User: The target is a bacterial JAB1/MPN/MOV34 metalloenzyme domain-containing protein.

Target sequence: MMRVPGQIRDAVLAHAAFCAPEEACGLLAGDDEGNLKMVYCLTNVQHSRVAYTVDPEEHFRALRHAEANGWKLVGAFHSHPHSEAYPSATDRRLAAEPDWIYLIASLVGPDSLRLRGYFLRSGTVVEEPLEIGD

Starting minibinder: METFEEKLREIAEKVRRQVPNAEIEALPRYIDESGNVDVNTVSVKVTLPEEPDEDEKFDTKKKLKEVQAIFSDSDSDSVDIRLYPPERVAR

Here is the predicted structure of the unmutated complex.
Amino acid sequence: MMRVPGQIRDAVLAHAAFCAPEEACGLLAGDDEGNLKMVYCLTNVQHSRVAYTVDPEEHFRALRHAEANGWKLVGAFHSHPHSEAYPSATDRRLAAEPDWIYLIASLVGPDSLRLRGYFLRSGTVVEEPLEIGD
Amino acid sequence: METFEEKLREIAEKVRRQVPNAEIEALPRYIDESGNVDVNTVSVKVTLPEEPDEDEKFDTKKKLKEVQAIFSDSDSDSVDIRLYPPERVAR
């Protein structure tokens, strides 16, 4: 069970809607206890409906911002503007951080399935249930 | 200290000076677990009332990049201004 603050969930979904029909992306920072502290809604330099790459300069700035606040990057998110919140084969192949939580926001389907979280380890998909905070 | 609403008003004023009749909507990019935001990191959606032709689209994008540069010249500001079509789906 991963706790996601409602403000962070809302920011992820708003950024996903803002970027549609392109995939949105961003990074997540957390403390040493695994609590999410910040979301960085960033630029997908591919400008693609089916793929994403976080802008490298924005990635670096987000990392420095997290470190300045005593946090570390603990995850990433991206959106599926026209499919379910489940990692594609490409998502699984390109995930480079086995210890990160990967959040996927879908702009389709029931509200309860709009944001889902996964660990992506050696091509294996393990869903991590989310608890949305207030 | 500048609020997000004051920052948005400033951006909107400069956008409309270059692109009259633009619809403007903005979102913060850095949001913490309590909903606090960084006023210097903003995503801006600009929509025109009618679909521009390719020359107008190019000119508009150029103008928006110039506005974006004004807000990205200082500190670690990150303002992303995008041109969107006026109607995504019609039936």

All structures and changes in binding discussed here are computed predictions, not experimental observations.

What happens with the binder mutations Y30Q and E33R?

Reply: The binder's Tyr30, on strand 2, rests against the target's Tyr40 and His65. Its Glu33, in the following loop, contacts target Pro5 and holds Lys37 through a salt bridge and a backbone hydrogen bond. The variant ranks far lower than the starting design, which remains the reference, the best design so far. No reliable binding pose emerges. Losing aromatic packing and placing a positive charge near Lys37 could both contribute.

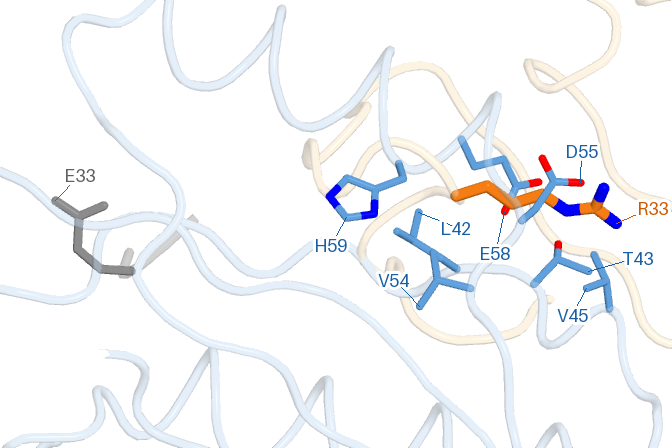
E33R overlaid on the reference pose, with the old side chain gray, the new one orange, and target residues including Leu42, Thr43 and Glu58 blue. These views use one predicted model apiece and draw its polar contacts as dashes; some don't hold up in repeat predictions, and the text doesn't count them.

User: What about E33G with A69F?

Reply: Binder Glu33 contacts target Pro5 and Lys37, while Ala69, on binder helix 2, has no lasting target contact. This variant ranks about the same, so the reference stays. Gly33 keeps only the backbone bond to Lys37, and Phe69 finds no steady partner. The salt bridge therefore seems dispensable.

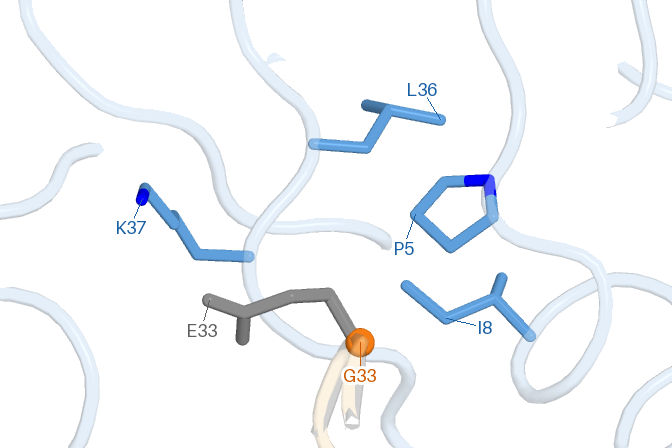
E33G beside target Pro5, Ile8, Leu36 and Lys37.

User: How do S78H and A90Q fare?

Reply: Ser78, on binder strand 4, grazes target Arg61, and the binder's loop residue Ala90 makes no steady contact. The pair ranks higher and becomes the reference. His78 lightly touches both Glu58 and Arg61 on a target helix, while Gln90 stays unengaged. Histidine's longer reach is a plausible explanation, but the contacts are faint and neither mutation is tested alone.

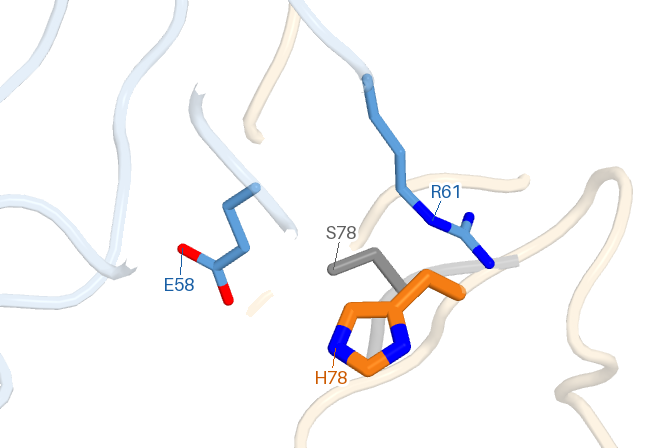
S78H with target Glu58 and Arg61.

User: What does R29W do?

Reply: The binder's loop residue Arg29 pairs its backbone with target Cys41, hydrogen-bonds to Thr43 and forms a salt bridge with Glu58. With tryptophan, the design ranks far lower. Trp29 keeps the backbone bond and lies against Cys41, Leu42 and Thr43, but both other polar links vanish, as does a hydrogen bond from binder Arg82 to target His47. The rigid, bulky ring may disturb the neighboring interface.

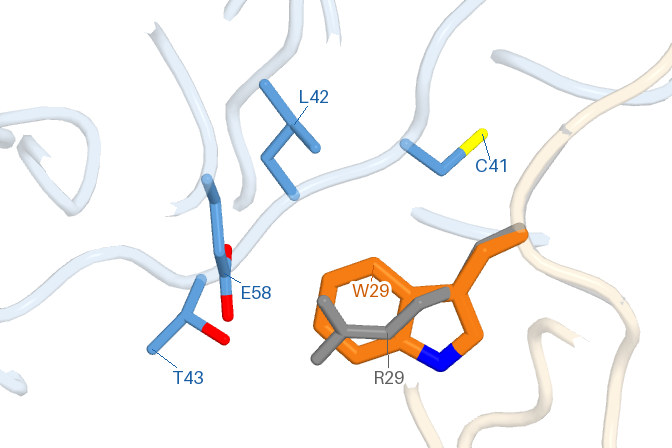
R29W among target Cys41, Leu42, Thr43 and Glu58.

User: And Y30R together with R82L?

Reply: Binder Tyr30 sits against target Tyr40 and His65. Arg82, on binder strand 4, forms a salt bridge with target Glu22 and leans on His47, hydrogen-bonding to it. The result ranks far below the reference. The binder shifts position, with Arg30 against target Cys41 and Leu82 lacking a stable contact. Giving up two anchors at once probably explains this, though their shares cannot be separated.

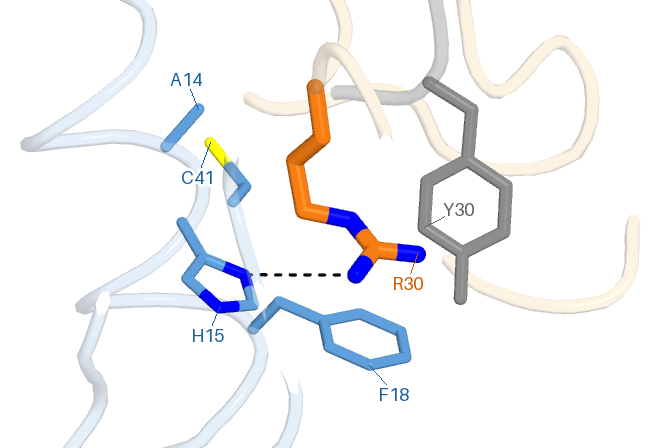
Y30R near target Ala14, His15, Phe18 and Cys41, with the old binder overlaid on the new pose.

User: What comes of E25R and K45G?

Reply: Glu25, on binder strand 1, only brushes target Phe18. Lys45, on binder strand 3, lies against that residue and hydrogen-bonds to its backbone. The ranking is essentially unchanged, and neither mutation is kept. Arg25 now makes both of those contacts, while Gly45 hardly reaches Phe18. One long, positive side chain appears to stand in for the other.

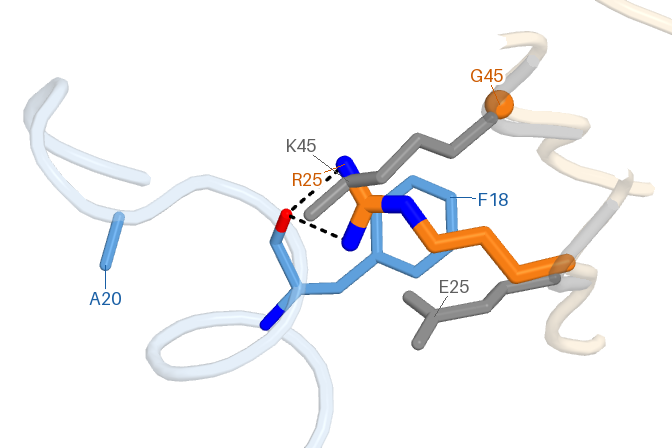
E25R and K45G near target Phe18 and Ala20.

User: How does D80V compare?

Reply: Asp80, on binder strand 4, makes marginal contact with target Thr43. The variant ranks higher, so D80V joins S78H and A90Q in the reference. Val80 only skims target Thr43 and Glu58, so new contacts explain little. Removing a negative charge near Glu58 may help, as may valine's preference for strands.

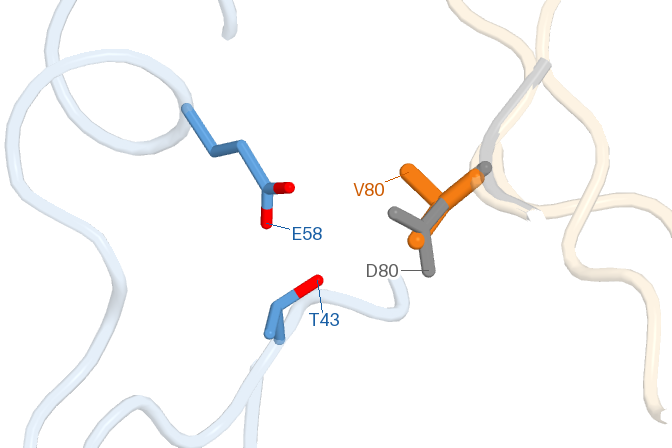
D80V with target Thr43 and Glu58.

User: What about D77L?

Reply: Asp77, in a binder loop, lightly touches target Arg61. Leucine here ranks lower. It has no persistent target contact, and the change may remove a loose electrostatic attraction to Arg61.

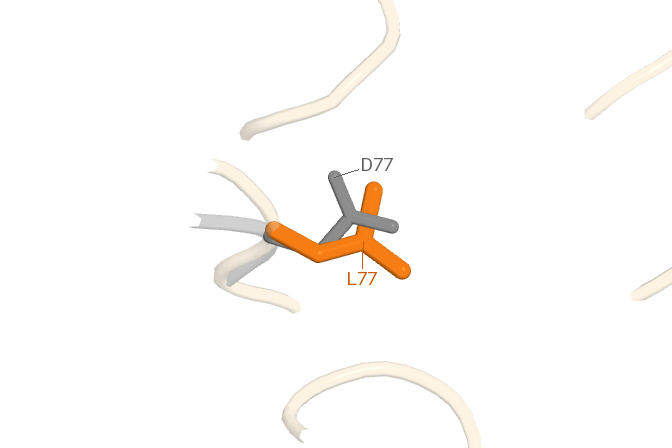
D77L, with no target residue near enough to be drawn.

User: What happens with D32A and S34L?

Reply: Asp32, on binder strand 2, rests on target Met38, and the binder's loop residue Ser34 grazes target Gln7. Together the mutations rank far lower. The binder cannot be placed with confidence, so there are no new contacts to interpret. Replacing two small polar residues might unsettle the turn leaving strand 2.

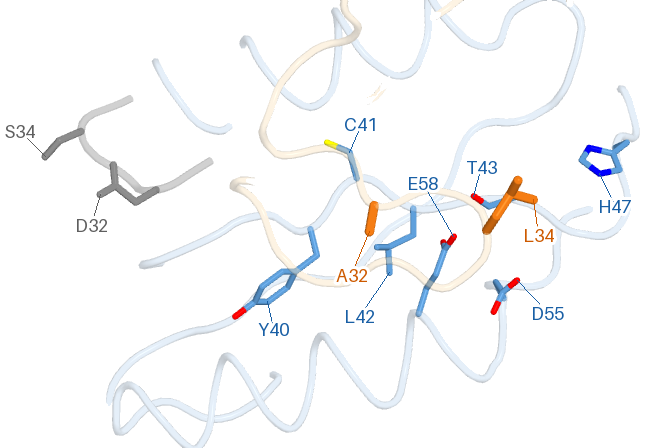
D32A and S34L overlaid on the reference pose, with target residues including Tyr40, Cys41, Leu42 and Thr43.

User: How does R29M fare?

Reply: In the current reference, binder Arg29 bonds with target Cys41, Thr43 and Glu58 and also lies against Leu42. Methionine ranks about level and is not carried forward. It retains the Cys41 backbone bond and the Leu42 packing, while binder His78 gains packing against target Arg61. A flexible, unbranched chain seems able to serve here without a charge, perhaps helped by that added contact.

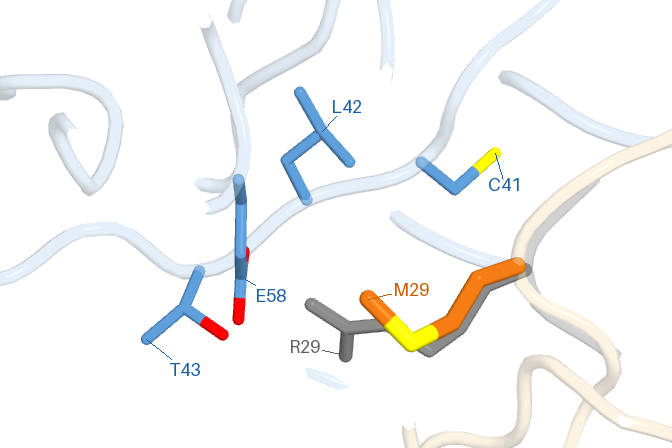
R29M beside target Cys41, Leu42, Thr43 and Glu58.

User: And R29K with R82N?

Reply: Binder Arg29 engages target Cys41, Leu42, Thr43 and Glu58, while binder Arg82 holds target Glu22 and His47. This combination ranks lower. Lys29 keeps the backbone pairing and salt bridge and adds a hydrogen bond to the Cys41 backbone, but loses Leu42 and Thr43. Asn82 only brushes Thr43 and His47, and binder Tyr84 settles against Glu22. Since position 29 tolerates methionine, losing Arg82 is the likelier cause, though this is not isolated.

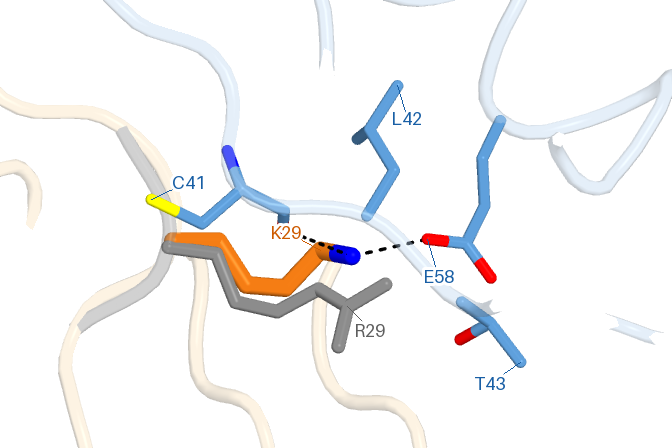
R29K with target Cys41, Leu42, Thr43 and Glu58.

User: What does R29F do?

Reply: It replaces the same binder arginine, with its links to target Cys41, Leu42, Thr43 and Glu58. The variant ranks far lower, and no dependable pose is predicted. Taken with tryptophan and methionine, this suggests that the site copes with losing the charge much better than with gaining an aromatic ring.

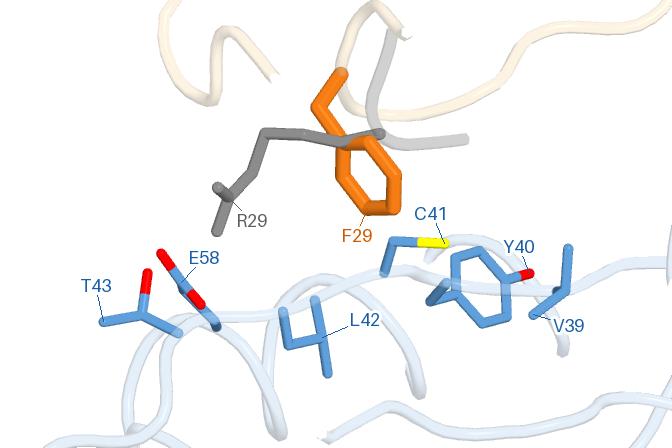
R29F with target Val39 through Thr43 and Glu58.

User: What about Y84K?

Reply: Tyr84, in a binder loop, has only a glancing contact with target Phe18. The mutation ranks lower. Lys84 has no steady partner, and binder Arg82 loses both its hydrogen bond and its packing with target His47. The tyrosine may help position Arg82, or the added positive charge may push it aside.

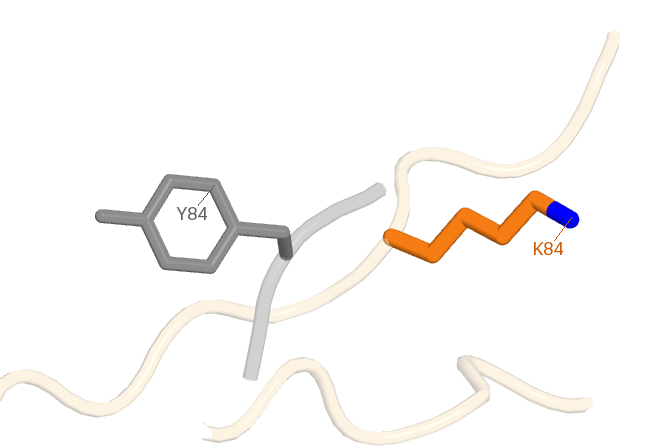
Y84K with the old binder overlaid on the new pose and no target residue close enough to show.

User: How do L27I and K45V compare?

Reply: Leu27, on binder strand 1, nestles against Ala14 and Phe18 of a target helix. Binder Lys45 also contacts Phe18 and bonds to its backbone. The design ranks far lower. Ile27 now touches target His15 and Phe18, leaving Ala14, while Val45 keeps the packing but not the hydrogen bond. Side chains that branch close to the backbone may fit this surface poorly, and here no Arg25 replaces the lost bond. Either mutation could be responsible.

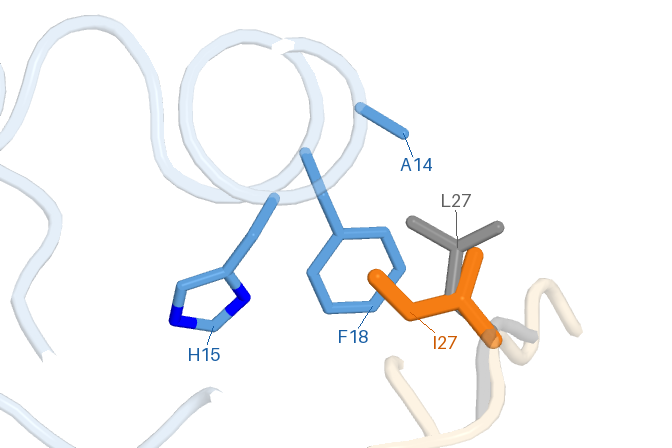
L27I against target Ala14, His15 and Phe18.

User: What comes of E33K and G35A?

Reply: Binder Glu33 contacts target Pro5 and pairs with Lys37, while Gly35, in the same binder loop, just reaches target Gln7. This pair ranks far below the reference, with no trustworthy pose. Both variants with a positive residue at 33 fare badly while glycine is tolerated, which suggests repulsion from Lys37. Each carries a second mutation, however, and Ala35 could strain a turn that needs glycine.

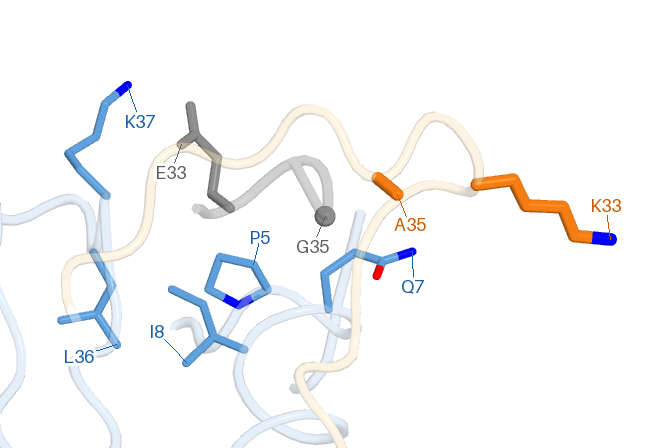
E33K and G35A overlaid on the reference pose, near target Pro5, Gln7 and Lys37.

User: And E2M with I31V?

Reply: Glu2, near the binder's N-terminus, has no lasting target contact. Ile31, on binder strand 2, rests against target Ala11 and Val39 and shares a backbone hydrogen bond with Val39. The variant ranks about the same, leaving the reference in place. Met2 remains unengaged, and Val31 loses the Val39 packing but keeps the backbone bond and the Ala11 contact, which apparently suffice.

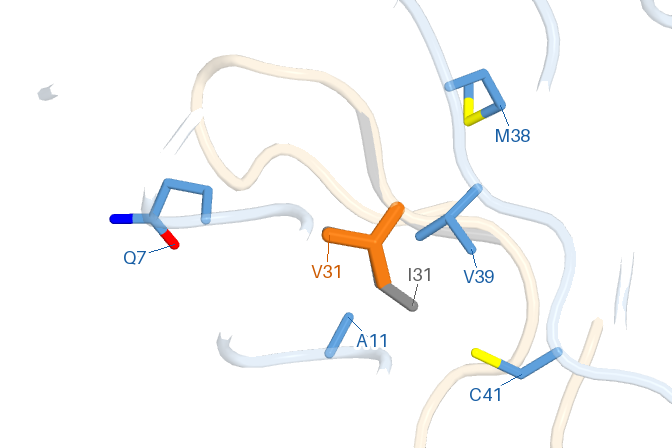
I31V with target residues including Ala11, Met38 and Val39.

User: Which design is best overall?

Reply: The one carrying S78H, D80V and A90Q. It ranks far higher than the start, and its interface is predicted with confidence. In its final model, binder His78 lies against target Glu58 and hydrogen-bonds to it.

Its sequence: METFEEKLREIAEKVRRQVPNAEIEALPRYIDESGNVDVNTVSVKVTLPEEPDEDEKFDTKKKLKEVQAIFSDSDSDHVVIRLYPPERVQR

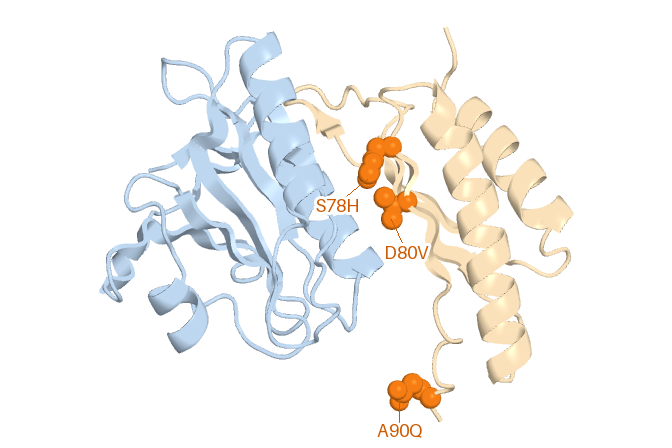
The whole final complex, with the target pale blue, the binder pale orange and the side chains changed by S78H, D80V and A90Q as orange spheres.

User: What does this target want from a binder?

Reply: The predictions favor binder residues 29 to 33 running along the target's strand, with backbone hydrogen bonds to its Cys41, Val39 and Lys37. That stretch suits a flexible arginine or methionine at 29, tyrosine at 30, isoleucine or valine at 31, aspartate at 32, and glutamate or glycine at 33.

Around target Phe18, they favor binder Leu27 and a long hydrogen-bond donor at 45 or 25. On binder strand 4, they favor His78 and Val80 near target Glu58, and Arg82 reaching target Glu22 and His47, with the binder's Asp77 and Tyr84 retained on either side.

They disfavor aromatic rings at binder position 29, leucine at 77 and lysine at 84. Less certainly, because the evidence comes from paired mutations, they also disfavor positive charge at 33, replacing Tyr30 or Arg82, beta-branched residues at 27 and 45, and nonpolar replacements at 32, 34 and 35.